Scientist: The target is ferrous iron transport protein A from Streptomyces, possibly just one domain of it, and the binder is an 89-residue minibinder.

Target sequence: MEPVRKKDIHMTIRYYLSFSMDPLMPREGEGDFNFFALGDGEINSTGGTVVRLDPGQQGSLDVCTSDTRYVRRLEVAELTPGTQLCVVNKGNVGLIEIRALPDPKAPSSYLTFDATIWRQAIRSQ

Starting binder: MTYDELRKAVVEWARNNGIDPDSVHQKIWYIRDDNGGDDLPLSKLKALIAEHLREKHGVELTDEDLDAIWRSGGSAAAAAAARFRFAAR

Co-folded model of the target and the binder:
Amino acid sequence: MEPVRKKDIHMTIRYYLSFSMDPLMPREGEGDFNFFALGDGEINSTGGTVVRLDPGQQGSLDVCTSDTRYVRRLEVAELTPGTQLCVVNKGNVGLIEIRALPDPKAPSSYLTFDATIWRQAIRSQ
Amino acid sequence: MTYDELRKAVVEWARNNGIDPDSVHQKIWYIRDDNGGDDLPLSKLKALIAEHLREKHGVELTDEDLDAIWRSGGSAAAAAAARFRFAAR
């Protein structure tokens, strides 16, 4: 199973990344991986789950599909550059690698991350 | 003028003029992905930025306006004459 990959994704508040749509770029609204303006910033997955991996833990399809520490949301304040997240939604699995947090001095509030997406990775068998 | 310099200046200009900087940032950051990749000429890039601002935000900018925005780093006063235009009634 070959994943879809994209580096240096910028995702501002009120935008989301769809794991199933091409091109792989954020769109206004909510979906598989969201950035909400709640508090100092919140990430979540509409109808899905998020796991923050431990420091030094390398994400993979196997790691992301076997981890049971799923939460509904994470605050941006809990993230640092290098943080890896697993996002699972509607059978799609996303590994998110945080590259930069929003700069409070910038005119736009956006996350910078890389994404690796395994589409239809979870099946009923 | 570089792609990154123009993008930063236009986003800053948008914020300084009450235009949603997140919408502008998201459009410009992906404009090459949507329009021929790294080979996109700067003249086409400026035209696409102007089109987005006109269609999404009701602001008409010329190529000269975008150059002024870039030179100023997004100063609110840059391209002041090209602010929102009222439609015919």
């Amino acid at each position: 199973m070959e994943p879809v990959r994209k580096k240096d994704i910028h995702m501002t508040i009120r935008y989301y990344l769809s794991f199933s749509m091409d091109p792989l770029m954020p769109r206004e609204g909510e979906g598989d991986f969201n950035f909400f303006a709640l508090g100092d910033g919140e990430i979540n997955s509409t109808g899905g789950t998020v796991v923050r991996l431990d420091p030094g833990q390398q994400g993979s399809l196997d790691v992301c599909t076997s981890d049971t520490r799923y939460v509904r949301r994470l605050e941006v304040a809990e993230l640092t550059p290098g943080t890896q997240l697993c996002v699972v939604n509607k059978g799609n699995v996303g590994l998110i690698e945080i590259r930069a947090l929003p700069d409070p001095k910038a005119p736009s509030s956006y996350l910078t991350f890389d994404a690796t997406i395994w589409r239809q990775a979870i099946r009923s068998q | 003028m570089t792609y990154d310099e123009l993008r930063k200046a236009v986003v800053e200009w948008a914020r300084n003029n009450g235009i949603d900087p997140d919408s502008v940032h998201q459009k410009i950051w992906y404009i090459r992905d949507d329009n021929g990749g790294d080979d996109l000429p700067l003249s086409k890039l400026k035209a696409l930025i102007a089109e987005h601002l006109r269609e999404k935000h009701g602001v008409e900018l010329t190529d000269e306006d975008l150059d002024a925005i870039w030179r100023s780093g997004g100063s609110a006063a840059a391209a002041a004459a090209a602010r929102f235009r009222f439609a015919a009634r």

Where do they meet?

Colleague: The site spans the target's strand residues His10, Thr12, Arg14, Tyr15 and Tyr110, and loops carrying Met25, Pro26, Pro107 and Ser108. The binder faces it mainly with its second helix. All structures and outcomes here are computed predictions, untested by experiment.

Scientist: What happens on changing tryptophan 29 to lysine, in that helix?

Colleague: The mutant is predicted to bind far worse. Tryptophan rests against the target's His10 and hydrogen-bonds to the backbone of Asp8. With lysine, the binder has no reliable placement, perhaps because a flexible, charged chain substitutes poorly for a flat ring.

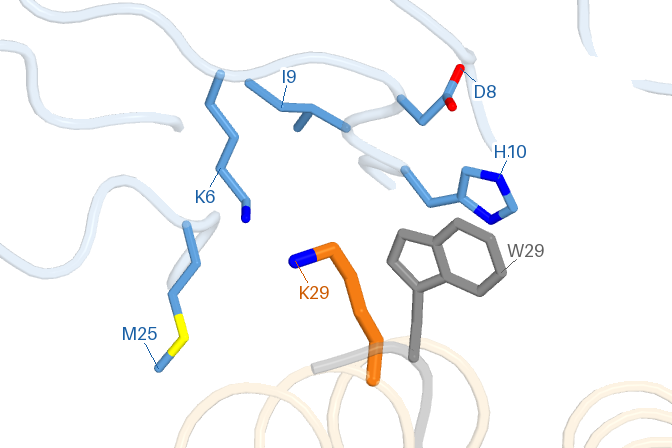
Tryptophan 29 to lysine, overlaid on the earlier pose, with the old side chain gray, the new one orange, and target residues including Asp8 and His10 blue. Only one of the repeated predictions is pictured each time, with dashes for its possible hydrogen bonds; the text counts only contacts that most of the models share.

Scientist: And tryptophan 29 to phenylalanine, with glutamate 64 to aspartate in the fourth helix?

Colleague: Predicted binding is improved, and this becomes the working design. Phenylalanine gives up the hydrogen bond but touches both His10 and Tyr110 on the target, while the binder's Tyr30 gains a bond to the target's Pro26 backbone. Position 64 makes no lasting contact either way, so the ring is the likelier cause, though the replacements aren't separated.

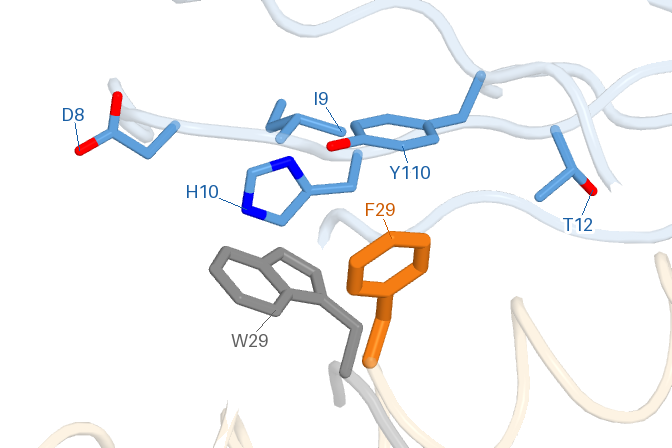
Tryptophan 29 to phenylalanine, beside target Asp8, His10 and Tyr110.

Scientist: From there, what about phenylalanine 29 to histidine with tyrosine 30 to isoleucine?

Colleague: That pair is predicted to impair binding severely. No dependable complex emerges. Phe29 gives way to a more polar ring, and position 30 loses the ring lying against the target's Met25 and Pro26; either could be responsible.

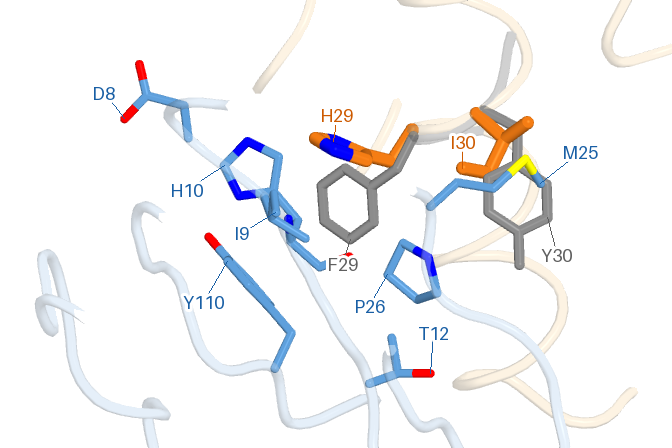
Phenylalanine 29 to histidine and tyrosine 30 to isoleucine, overlaid on the earlier pose near target His10, Met25, Pro26 and Tyr110.

Scientist: Still in the second helix, glutamine 26 to asparagine with arginine 32 to tyrosine?

Colleague: By the model, this mutant is far less likely to bind, and its placement is uncertain. Gln26 hydrogen-bonds to the target's backbone at His10 and Thr12, which the shorter asparagine may not reach. Arg32 has no consistent contact, but its replacement could also matter.

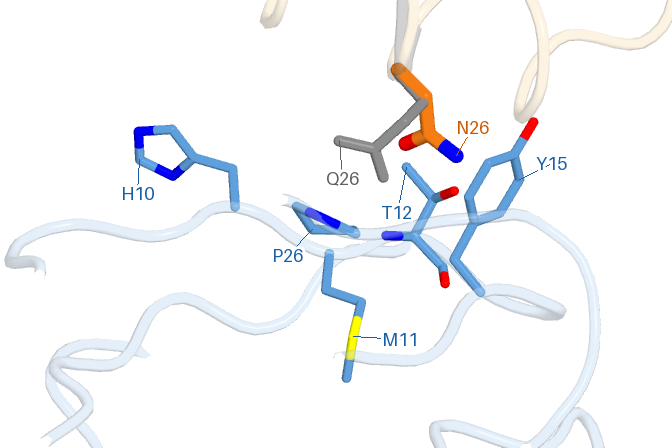
Glutamine 26 to asparagine, overlaid on the earlier pose near target His10, Thr12 and Tyr15.

Scientist: What does tyrosine 30 to histidine do alone?

Colleague: Predicted binding is essentially unchanged. Histidine still touches the target's Met25 and bonds to the Pro26 backbone, suggesting that another ring with a hydrogen-bond donor can serve. The working design keeps tyrosine.

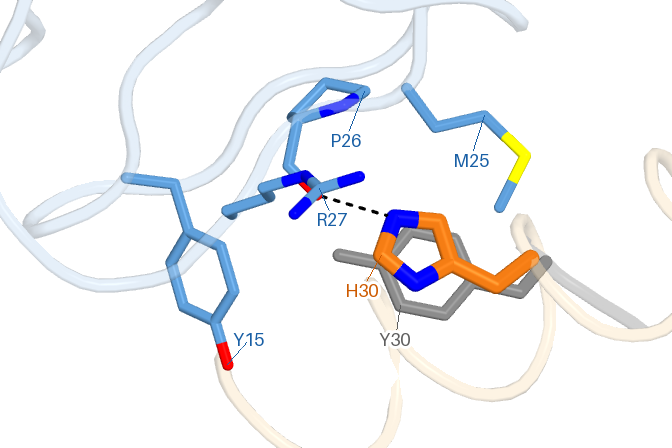
Tyrosine 30 to histidine, beside target Met25 and Pro26.

Scientist: And aspartate 20 to tyrosine, in the loop before that helix?

Colleague: It is predicted to bind worse. Aspartate forms a salt bridge with the target's Arg14. Tyrosine lies against that arginine instead, which apparently doesn't make up for the lost charge pairing.

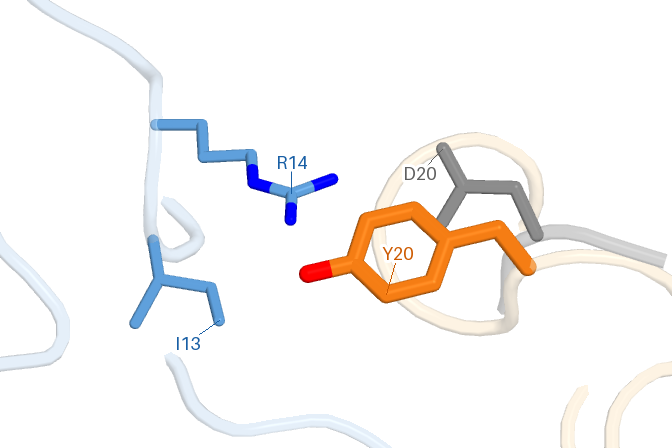
Aspartate 20 to tyrosine, beside target Ile13 and Arg14.

Scientist: Back in the helix, aspartate 22 to glutamate with glutamine 26 to leucine?

Colleague: Predicted binding is sharply reduced, with no trustworthy docking. Asp22 pairs with the target's Arg14 and hydrogen-bonds to Ser108. Glutamate carries that charge farther out, while leucine cannot make glutamine's side-chain hydrogen bonds. Either might disrupt this polar network.

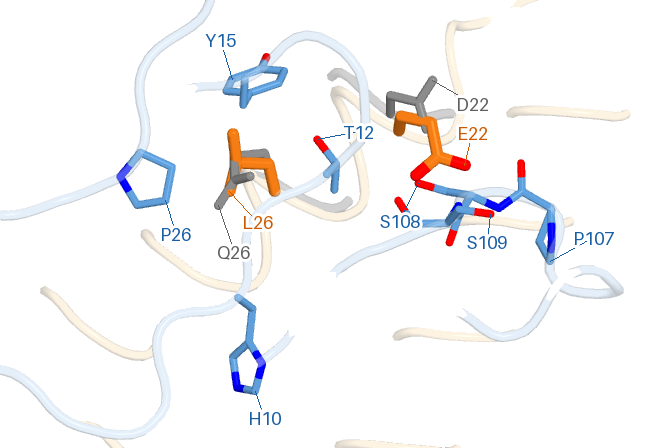
Aspartate 22 to glutamate and glutamine 26 to leucine, overlaid on the earlier pose near target His10, Thr12 and Ser108.

Scientist: How about proline 21 to leucine, at the helix's start, with phenylalanine 29 to methionine?

Colleague: This mutant is predicted to bind much worse, and the model cannot settle its position. Proline only grazes the target's Pro107 and Ser108 but may steady the helix, and methionine lacks the ring that meets His10 and Tyr110. Their effects can't be told apart.

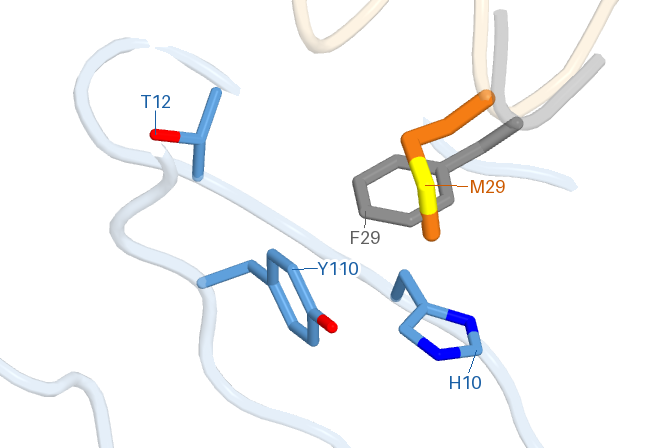
Phenylalanine 29 to methionine, with target His10, Thr12 and Tyr110.

Scientist: And proline 21 to asparagine by itself?

Colleague: That is predicted to impair binding. Asparagine adds a hydrogen bond to the target's Pro107 backbone, but the binder's His25 loses contact with target Thr12, and Tyr30 switches backbone partners. Proline's rigidity may be worth more than the new bond.

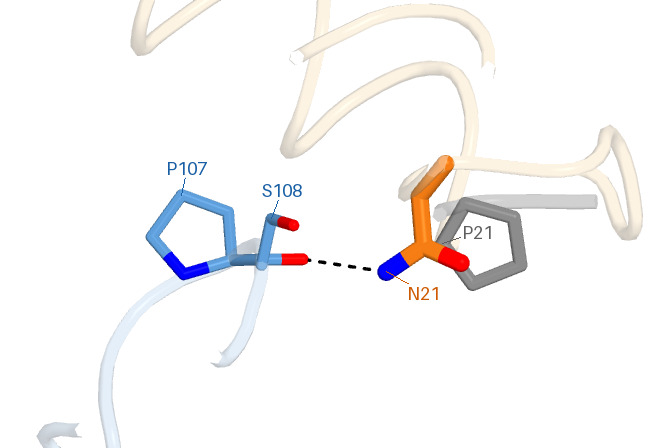
Proline 21 to asparagine, beside target Pro107 and Ser108.

Scientist: What about serine 23 to glutamate, a little further along?

Colleague: Predicted binding stays about level, so serine remains. Either residue only brushes the target's Tyr15, and the added charge finds no partner.

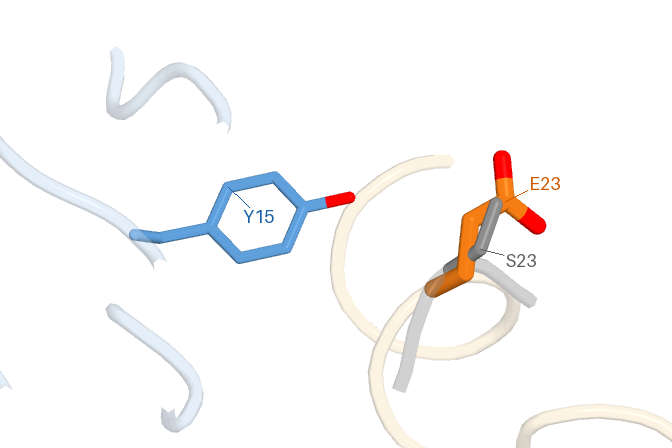
Serine 23 to glutamate, near target Tyr15.

Scientist: In the first helix, glutamate 12 to glutamine?

Colleague: This replacement is predicted to improve binding, and it joins the working design. Glutamate hardly reaches the target's Pro107, whereas glutamine settles against it. A neutral amide is plausibly easier than a charge to hold beside that nonpolar ring.

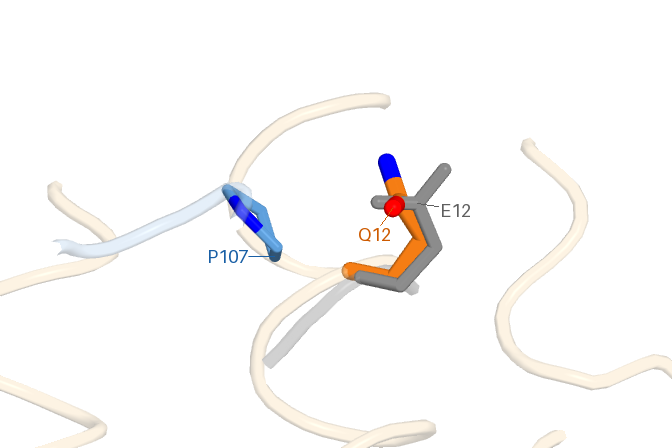
Glutamate 12 to glutamine, beside target Pro107.

Scientist: With Gln12 in place, how does proline 21 to asparagine fare?

Colleague: Again the mutant is less likely to bind, by the model. The bond to the target's Pro107 backbone returns, but the binder's His25 shifts from target Thr12 and Ser108 toward His10. In both backgrounds, a local gain comes with rearranged contacts nearby.

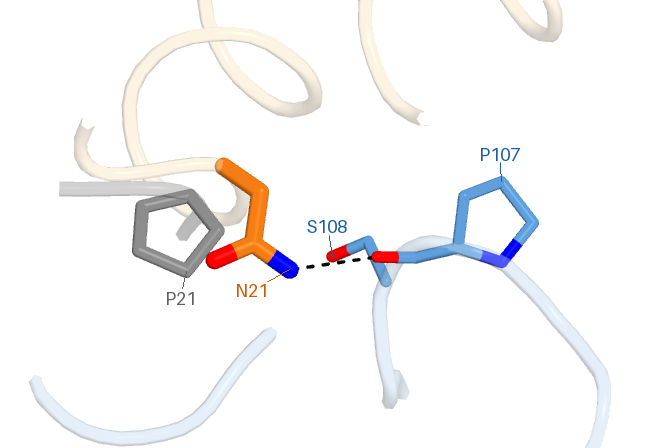
Proline 21 to asparagine, with target Pro107 and Ser108.

Scientist: And glutamine 26 to tyrosine?

Colleague: Predicted binding is greatly reduced. Tyrosine still touches the target's Tyr15 and Pro26, and even bonds to the Pro26 backbone, but glutamine's hydrogen bonds to His10 and Thr12 disappear. This single replacement suggests that gripping the strand matters more than bulk, which fits the asparagine and leucine mutants too.

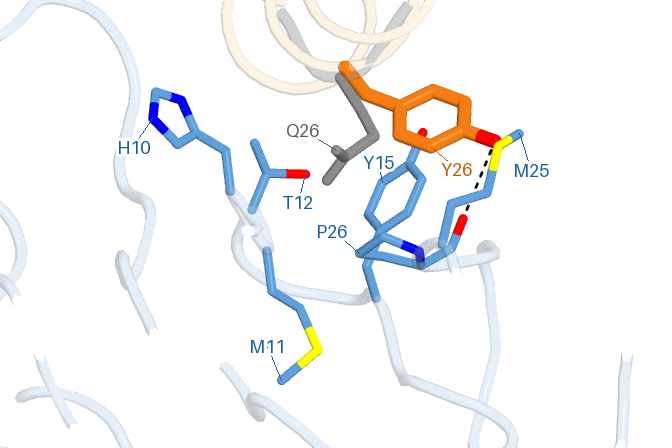
Glutamine 26 to tyrosine, among target His10, Thr12, Tyr15 and Pro26.

Scientist: What about arginine 7 to valine, in the first helix?

Colleague: It is predicted to bind worse. Arginine just reaches the target's Tyr110, while the short valine makes no persistent contact. Some of the binder's hydrogen bonds to target Ser108 also go, so the effect may be indirect; so faint a contact hardly explains it.

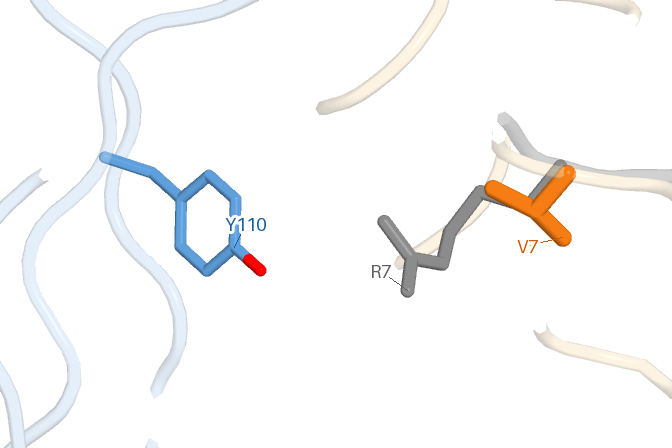
Arginine 7 to valine, near target Tyr110.

Scientist: Aspartate 20 to alanine together with aspartate 22 to arginine?

Colleague: The model makes binding far less likely and finds no convincing arrangement. Both aspartates form salt bridges with the target's Arg14. Removing one charge and reversing the other probably turns attraction into repulsion.

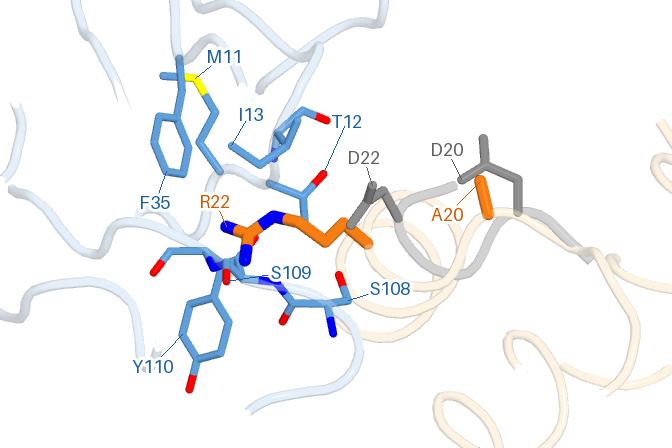
Aspartate 20 to alanine and aspartate 22 to arginine, overlaid on the earlier pose near target Thr12, Ile13 and Ser108.

Scientist: And arginine 7 to phenylalanine, with histidine 25 to glutamate in the second helix?

Colleague: Together they are predicted to impair binding heavily, leaving the binder's position unresolved. His25 nestles among the target's Thr12, Ser108 and Tyr110 and hydrogen-bonds to Ser108. Charged glutamate has no side-chain donor and may be costly to bury there, though losing Arg7 could contribute.

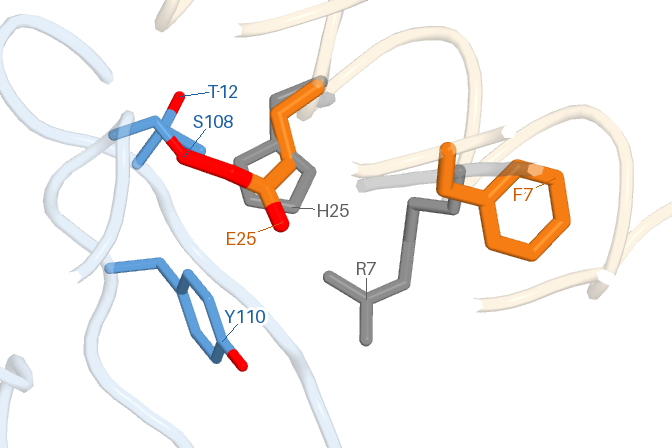
Arginine 7 to phenylalanine and histidine 25 to glutamate, with target Thr12, Ser108 and Tyr110.

Scientist: What about histidine 25 to glutamine?

Colleague: This mutant is predicted to bind better and becomes the working design. Glutamine keeps the bonds to the target's Ser108 and the contact with Tyr110, and now hydrogen-bonds to Thr12. Its flexible amide both donates and accepts, which seems well suited to bridging strand and loop.

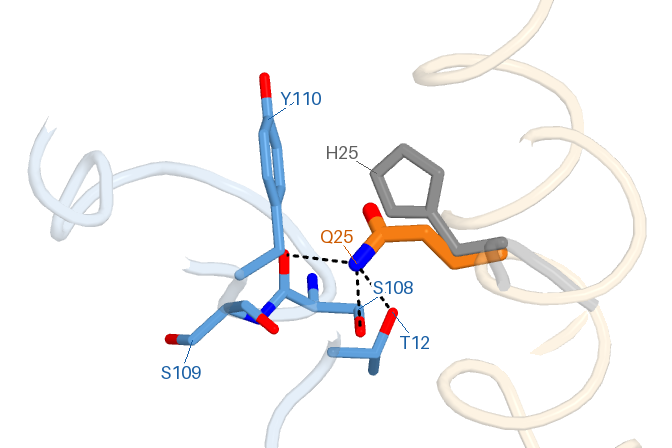
Histidine 25 to glutamine, among target Thr12, Ser108 and Tyr110.

Scientist: And phenylalanine 29 to leucine?

Colleague: Predicted binding is much reduced. Leucine still touches the target's His10 and Tyr110, but the binder's Gln25 loses its bonds to the Thr12 and Ser108 side chains, and Tyr30 changes backbone partners. Being hydrophobic appears insufficient; a flat ring may fit those aromatic partners better and keep the helix aligned.

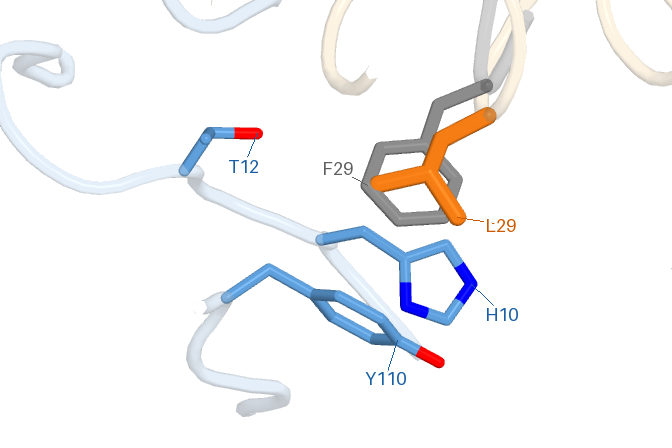
Phenylalanine 29 to leucine, beside target His10, Thr12 and Tyr110.

Scientist: Which design comes out best overall?

Colleague: The one carrying glutamate 12 to glutamine, histidine 25 to glutamine, tryptophan 29 to phenylalanine and glutamate 64 to aspartate. It is predicted to bind far better than the start, with a confidently modelled interface.

Final binder: MTYDELRKAVVQWARNNGIDPDSVQQKIFYIRDDNGGDDLPLSKLKALIAEHLREKHGVELTDDDLDAIWRSGGSAAAAAAARFRFAAR

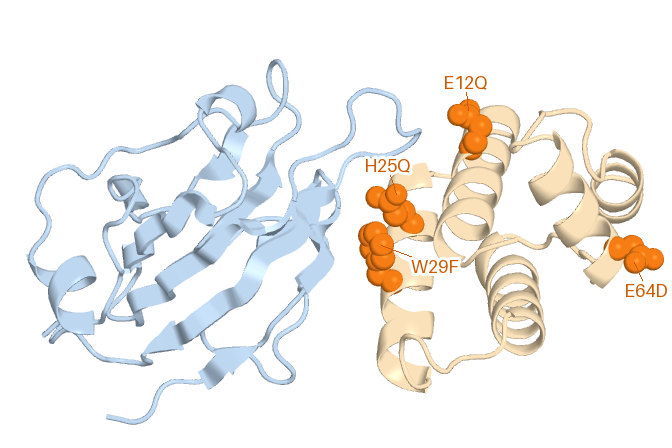
The whole final complex, with the target pale blue, the binder pale orange and side chains that differ from the start as orange spheres.

Scientist: So what does this target want from a binder?

Colleague: The predictions favor a helix with a polar center, acids at one end and rings at the other. The binder's Asp20 and Asp22 pair with target Arg14. Glutamine at 25 links target Thr12 and Ser108, and glutamine at 26 grips the backbone of His10 and Thr12. Position 29 does best with a largely nonpolar aromatic ring against target His10 and Tyr110, while 30 accepts tyrosine or histidine beside Met25 and Pro26. From the first helix, Val11 and a neutral Gln12 cover target Pro107, and Arg7 hydrogen-bonds to target Tyr110 in the final model.

Among single replacements, the predictions argue most against tyrosine at 26 and leucine at 29, and also against giving up the acid at 20, proline at 21 or arginine at 7. Lysine at 29 also fares very poorly, and paired replacements cast doubt on a positive charge at 22 or a negative one at 25. A new contact is not favored when it comes at the expense of the central polar network.